Researcher: The target is the ribosomal silencing factor RsfS from Waddliaceae.

Target sequence: MSKDEIKMLQAIAQAIYDKKGVNIIAIDVKKSSSLTDYFLIAEGSVERHVSALASSVKETVKEMGGHIFHIDGDQLGDWVVMDCGQILIHLFVPALRDKYSLEELWHDGEIVDLNIQIKEA

Starting minibinder: ERERRIRELIEEAFNEREELLEMYEERARREGGETEEAREDLAEQRRFIDRVFVFQMRKIARIAREMEQ

Co-folded model of the target and the binder:
């Protein structure tokens, strides 16, 4: 397990928060999955907002020396999934997050402290 | 050993797909799952499951190529 993965996860979460993404949750799934270590879910308000969040995540991963292996759904923007190696990222509009409830698949996982810094604006 | 590892990843993806389907079917039963709206929601959820599965298969294919090296 890499401490760099936690720092990457926290930076991704911060980038999403800074762009007004909400309901940001990360789950440690190492006990249940061999495909990824962490699962991150967040919301944008509308499709364009979700697409903007995805762009911020791409920038942050690149700045931290990571790699985005594949992205699906970024043309539509209602649901975007991003493979960052040991971090799998899902971004939803609110209706689809509720409809799919994907985080329930990982009910046995441990919630990760994202250490998001709250800014007064 | 490579083939065994890849088979295990594929099986994991199938198990996750099945678990999601069970979750959505149970939710539909609890919420009165015979309406047209409920059937349409389940159909959308099944398509979502398929997209997740395809995404996972692409990741497994990449892992398999990396293991060849």
């Amino acid at each position: 397990m890499s401490k760099d993965e936690i720092k990457m996860l926290q930076a991704i979460a911060q980038a999403i928060y800074d762009k007004k993404g909400v309901n940001i949750i990360a789950i440690d799934v190492k006990k249940s999955s061999s495909l990824t270590d962490y699962f991150l879910i967040a919301e944008g308000s509308v499709e364009r907002h979700v697409s903007a969040l995805a762009s911020s995540v791409k920038e942050t991963v690149k700045e931290m020396g990571g790699h985005i292996f594949h992205i699906d759904g970024d043309q539509l923007g209602d649901w975007v999934v991003m493979d960052c190696g040991q971090i799998l990222i899902h971004l939803f509009v609110p209706a689809l997050r509720d409809k799919y409830s994907l985080e329930e698949l990982w009910h046995d996982g441990e919630i990760v402290d994202l250490n998001i810094q709250i800014k007064e604006a | 050993e490579r083939e065994r590892r890849i088979r295990e990843l594929i099986e994991e993806a199938f198990n996750e797909r099945e678990e999601l389907l069970e979750m959505y079917e149970e939710r539909a039963r609890r919420e009165g799952g015979e309406t047209e709206e409920a059937r349409e929601d389940l159909a959308e959820q099944r398509r979502f499951i398929d997209r997740v599965f395809v995404f996972q298969m692409r990741k497994i294919a990449r892992i398999a190529r990396e293991m060849e090296q």

Modeller: All the structures and binding effects discussed here are computed predictions, not experimental measurements.

Researcher: The first variant puts proline in place of the binder's Glu19, which rests on the target's Leu105, and tryptophan in place of Glu66, which grazes the target's Phe69. What happens?

Modeller: Predicted binding is far weaker than for the starting design, and no reliable pose emerges. Proline may disrupt the binder's first helix, though the tryptophan could also contribute.

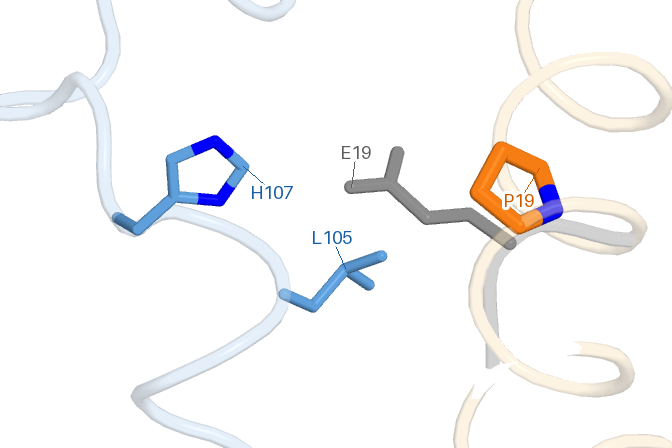
Proline in place of Glu19 near the target's Leu105 and His107, with the old side chain gray, the new one orange and target residues blue. Here and below, any dashes link polar atoms that lie close in one sampled model; some don't hold up in repeat predictions, and the text doesn't count them.

Researcher: What about isoleucine in place of Leu20, which touches the target's Leu102 and Leu105, with methionine in place of Gln56, which touches its Leu35?

Modeller: Predicted affinity is essentially unchanged, so the starting design stays. Ile20 loses the target's Leu102, while Met56 keeps Leu35 and adds Leu88. Small losses and gains may cancel.

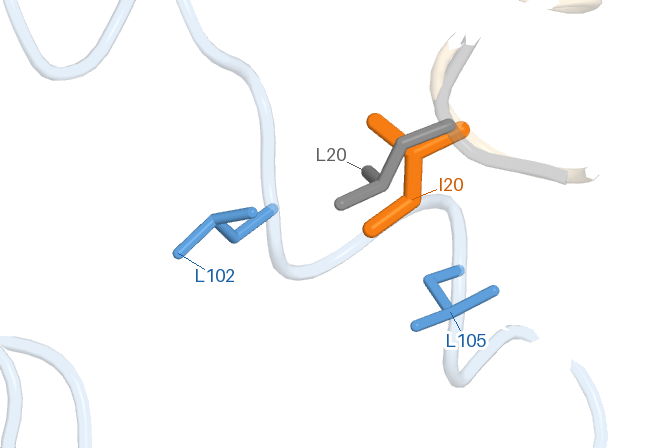
Isoleucine in place of Leu20, beside the target's Leu102 and Leu105.

Researcher: The binder's Glu12 lies against a target loop, hydrogen-bonding to Ser33 and the backbone of Ser34. How does lysine in place of Glu12 fare?

Modeller: It ranks worse, and its placement is uncertain. Lysine reverses the charge and cannot accept hydrogen bonds, which probably costs the binder its hold on this loop.

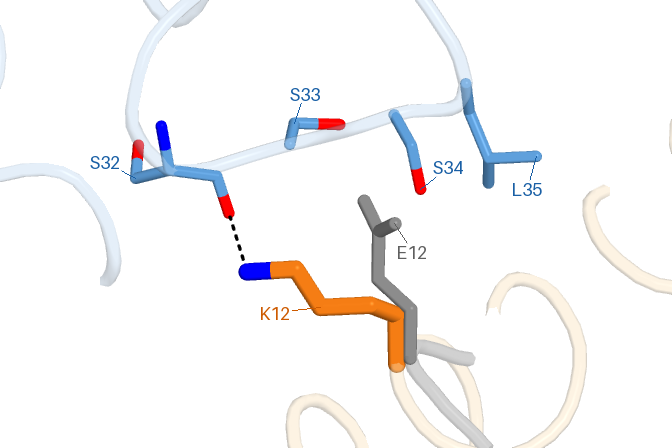
Lysine in place of Glu12, by the target's Ser33 and Ser34.

Researcher: Suppose lysine in place of Glu12 comes with glutamate in place of Leu20, serine in place of Glu66, and phenylalanine in place of Tyr24, which touches the target's Tyr100 and hydrogen-bonds to its backbone.

Modeller: The predicted effect is strongly negative, with no dependable pose. Beyond the lysine's cost, Glu20 would put a charge against the target's leucines and Phe24 lacks the hydrogen-bonding hydroxyl. Their shares cannot be separated.

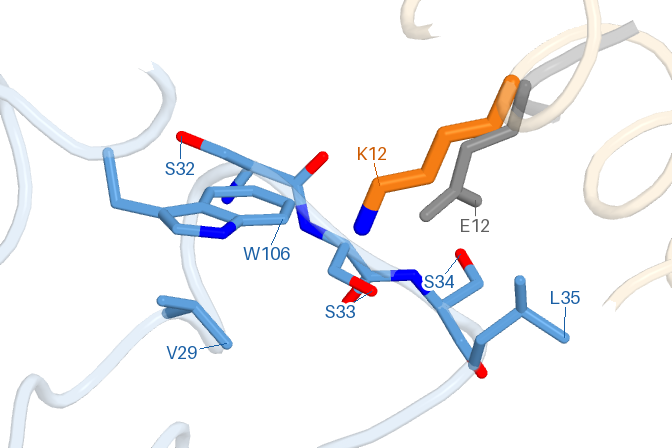
Lysine in place of Glu12, overlaid on the earlier pose near the target's Ser33 and Ser34.

Researcher: And leucine in place of Gln56, the binder residue against the target's Leu35?

Modeller: Predicted binding is stronger, making this the running best. Leu56 still touches Leu35, and a hydrocarbon side chain probably suits that greasy neighbor better than an amide does. Methionine brought no net gain here, but it came with another change.

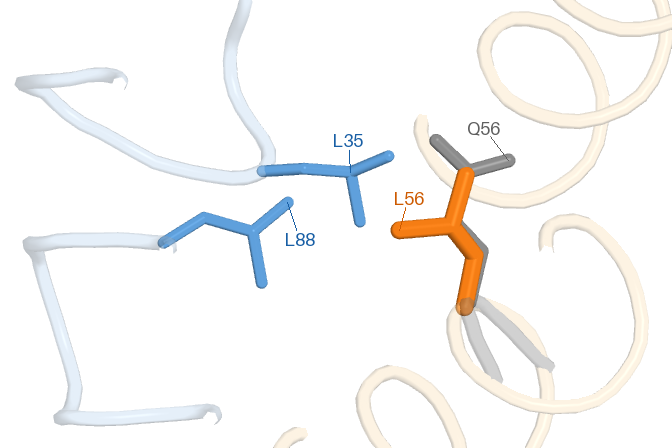
Leucine in place of Gln56, with the target's Leu35 and Leu88.

Researcher: Next is glutamate in place of Asp41, which forms a salt bridge with the target's Lys99, plus isoleucine in place of Phe48, which nestles among its Trp79, Phe92, Tyr100 and Leu102.

Modeller: The pair is predicted to destabilize the complex greatly, leaving the pose unresolved. Glutamate preserves the charge, so the likelier cause is that isoleucine cannot fill the largely aromatic pocket as a ring does.

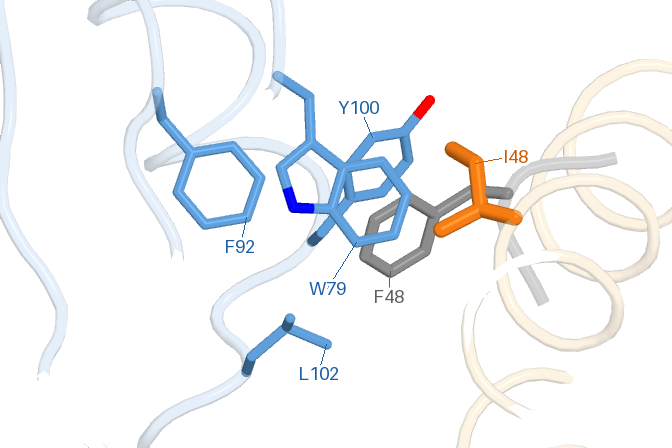
Isoleucine in place of Phe48, among the target's Trp79, Phe92, Tyr100 and Leu102.

Researcher: What about glutamine in place of Glu19, on the target's Leu105, and methionine in place of Gln45, which touches the target's Tyr100 and hydrogen-bonds to its Lys99 backbone?

Modeller: Predicted affinity is higher, and both changes join the running best. Gln19 stays on Leu105, while Met45 gives up the hydrogen bond and lies against Lys99 and Tyr100. Nonpolar packing may repay the lost bond, or removing the charge beside Leu105 may help.

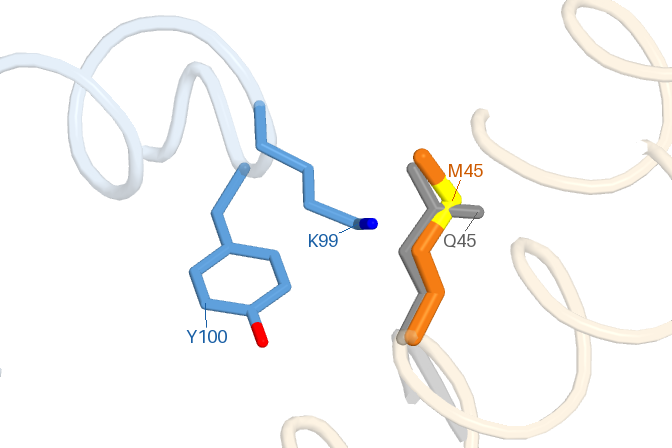
Methionine in place of Gln45, beside the target's Lys99 and Tyr100.

Researcher: Now take phenylalanine in place of Tyr24, at the target's Tyr100, with methionine in place of Arg62, which touches the target's Phe69 and forms a salt bridge with its Asp83.

Modeller: This ranks far worse and cannot be placed with confidence. Each change preserves some bulk but removes a polar bonding group, suggesting that at least one of those bonds matters.

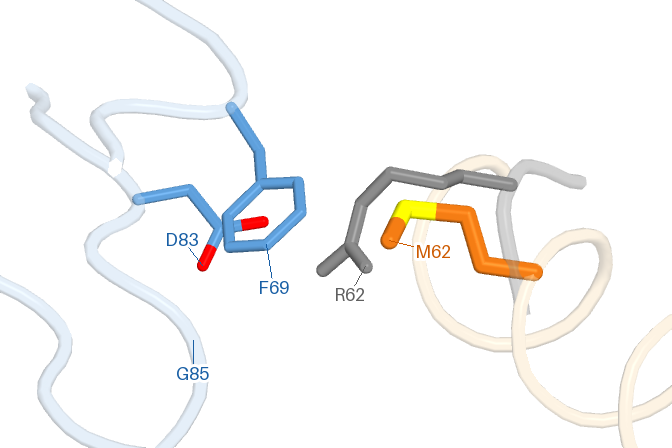
Methionine in place of Arg62, near the target's Phe69 and Asp83.

Researcher: In the running best, Arg51 touches the target's Trp79 and pairs with its Asp72. The binder's Lys59 pairs with the target's Asp83 and hydrogen-bonds to its backbone at Leu35 and Gly85. What of tyrosine in place of Arg51 and serine in place of Lys59?

Modeller: Predicted binding is much weaker, without a trustworthy pose. Neither replacement can form a salt bridge, and serine is probably too short to reach the lysine's backbone partners.

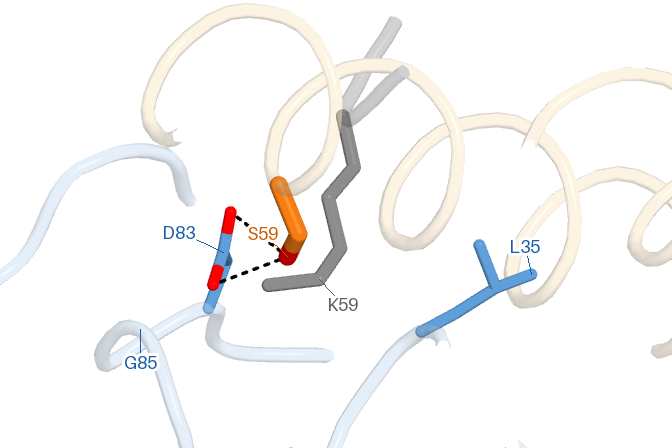
Serine in place of Lys59, with the target's Leu35, Asp83 and Gly85.

Researcher: How about lysine in place of Arg27, currently hydrogen-bonded to the target's Lys99 backbone, and glutamate in place of Val54, which has no lasting target contact?

Modeller: Together they are predicted to stabilize the complex, and they become part of the running best. Lys27 bonds to the target's backbone at both Asp98 and Lys99, perhaps fitting that helix end better. Glu54 stays clear of the target, though it could help indirectly.

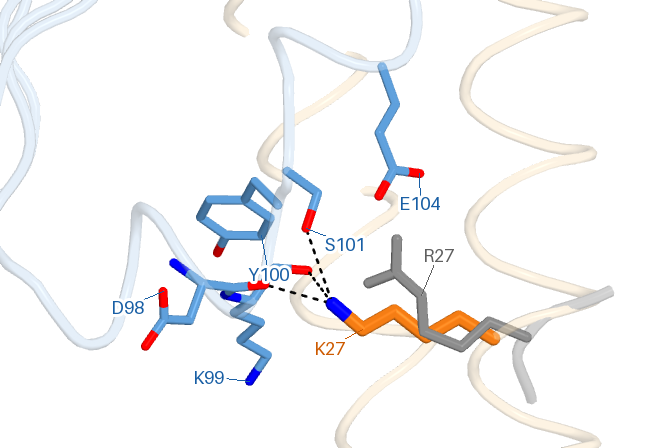
Lysine in place of Arg27, near the target's Asp98 and Lys99.

Researcher: Another variant has phenylalanine in place of Arg5, which brushes the target's Ser34, and leucine in place of Glu44, which pairs with its Lys99. It adds lysine in place of Phe48, in the aromatic pocket, and isoleucine in place of Arg62, the partner of the target's Asp83.

Modeller: Predicted affinity is far lower, and no convincing arrangement appears. Burying a charge in the pocket is probably costly, as is giving up the salt bridges, but no change is isolated.

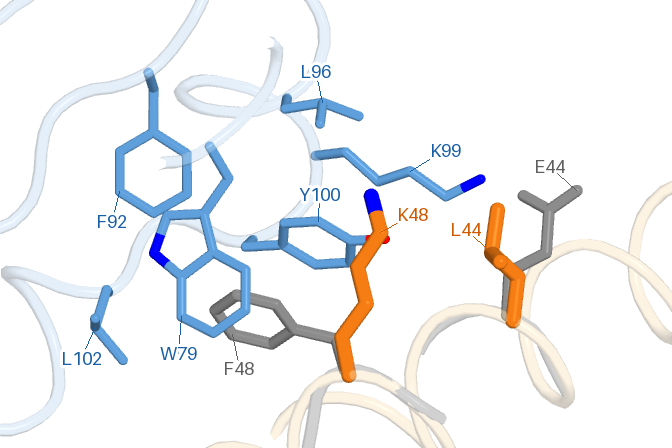
Lysine in place of Phe48 and leucine in place of Glu44, overlaid on the earlier pose by the target's Trp79, Phe92, Lys99 and Tyr100.

Researcher: What about aspartate in place of Glu12, at the target's serine loop, and proline in place of Val52, which rests on its Trp79?

Modeller: The predicted effect is sharply negative, and the pose is uncertain. Proline probably distorts the binder's second helix near the pocket, and the shorter aspartate may fall short of the loop.

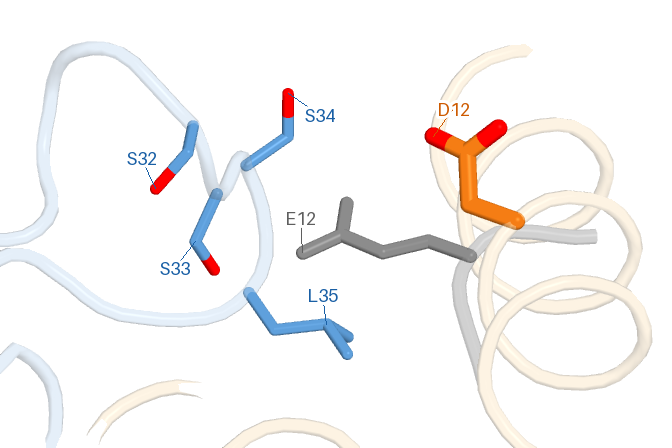
Aspartate in place of Glu12, overlaid on the earlier pose by the target's Ser33 and Ser34.

Researcher: And leucine in place of Glu16, which touches the target's Leu105 and Trp106, with alanine in place of Arg51, at its Asp72 and Trp79?

Modeller: It ranks about level, so the running best stands. Leu16 only skims the target's Leu35, Leu105 and Trp106, while Ala51 keeps Trp79 without the salt bridge. That bridge seems dispensable, which points to Ser59 or the tyrosine's bulk as the trouble in the earlier Tyr51 variant.

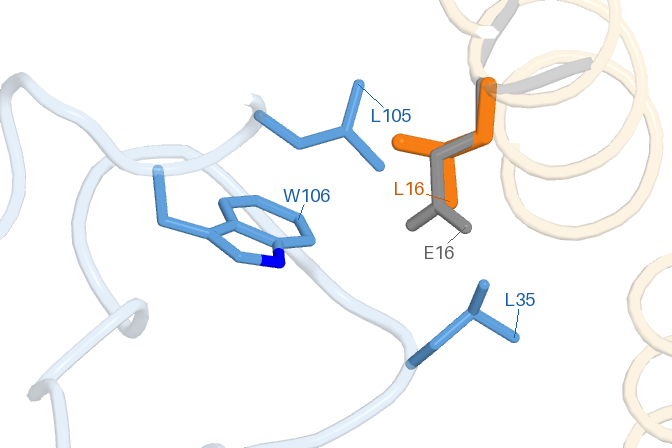
Leucine in place of Glu16, near the target's Leu35, Leu105 and Trp106.

Researcher: Consider valine in place of Arg58, which touches and hydrogen-bonds to the target's His70. With it come serine in place of Glu1, glycine in place of Glu8 and alanine in place of Glu68, all at positions without steady target contact.

Modeller: Predicted binding is stronger, and all four changes enter the running best. Val58 still touches His70 but loses the hydrogen bond, and the others remain off the interface. The contacts do not explain the gain.

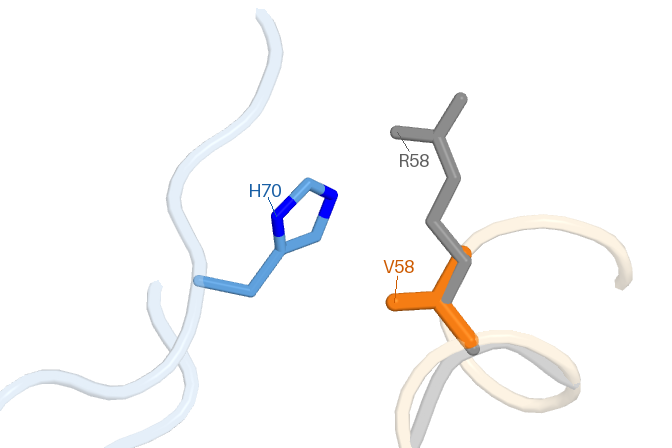
Valine in place of Arg58, beside the target's His70.

Researcher: What does lysine in place of Gln19 do, against the target's Leu105?

Modeller: Predicted affinity hardly moves, so glutamine stays. Lys19 also touches Leu105, suggesting that this contact relies on the side chain's carbon stem more than its tip.

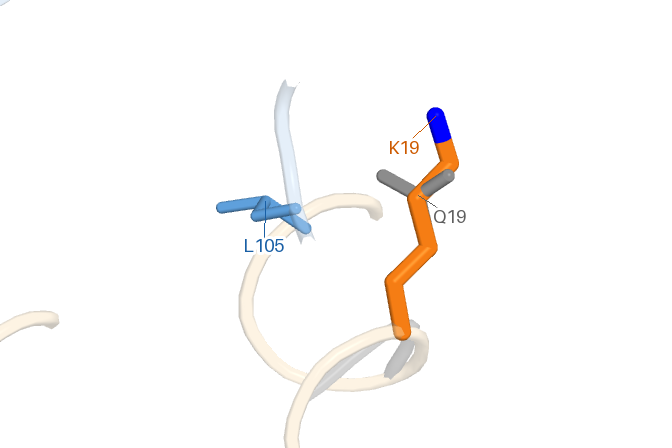
Lysine in place of Gln19, beside the target's Leu105.

Researcher: Take isoleucine in place of Leu9, on the target's Ser34 and Leu35, and isoleucine in place of Leu20, on its Leu102 and Leu105. Add lysine in place of Glu44, paired with the target's Lys99, and glutamate in place of Phe48, in the pocket.

Modeller: This ranks far worse, with no credible pose, and is set aside. Glu48 would bury a charge, and Lys44 would probably repel the target's Lys99. Ile20 seemed tolerable earlier, making it a less likely cause.

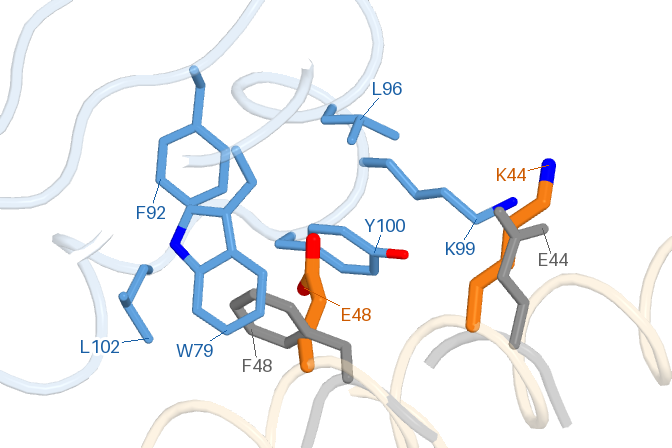
Glutamate in place of Phe48 and lysine in place of Glu44, overlaid on the earlier pose by the target's Trp79, Phe92, Lys99 and Tyr100.

Researcher: Which design is best overall?

Modeller: The one carrying Ser1, Gly8, Gln19, Lys27, Met45, Glu54, Leu56, Val58 and Ala68. It ranks far better than the start, and its interface is predicted with confidence.

Final sequence: SRERRIRGLIEEAFNEREQLLEMYEEKARREGGETEEAREDLAEMRRFIDRVFEFLMVKIARIAREMAQ

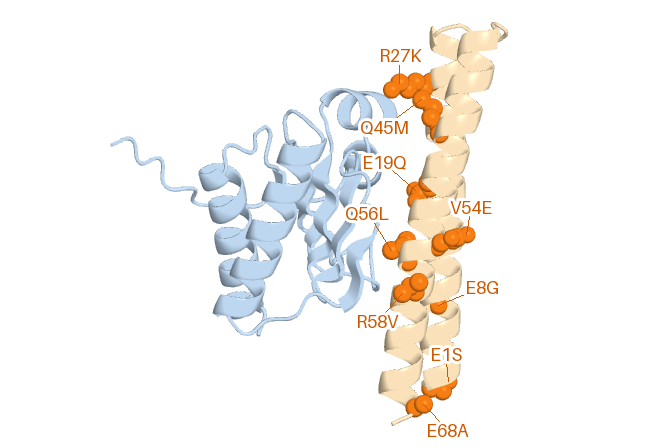
The final complex, with the target pale blue, the binder pale orange and side chains that differ from the start as orange spheres.

Researcher: What does this target want from a binder?

Modeller: The predictions favor a nonpolar center. The binder's Phe48 fills the target's aromatic pocket, and its Phe55 spreads over the strands around Val81 and Leu88, though Phe55 was never varied. Binder Leu9, Leu56 and Ile60 cover the target's Leu35, Leu20 meets its Leu102 and Leu105, and Met45 meets its Tyr100.

Around that center, they favor polar partners: the binder's Glu12 for the serine loop, Tyr24 and Lys27 for the target backbone from Asp98 to Tyr100, acids at 41 and 44 for the target's Lys99, and Lys59 and Arg62 for its Asp83. Binder positions 16, 19, 51 and 58 appear more forgiving.

They disfavor lysine at 12, proline within either helix, and a smaller or charged side chain at 48. Only the preferences for Glu12 and Leu56 among these anchors rest on single changes; the others are inferred from contacts and combined changes.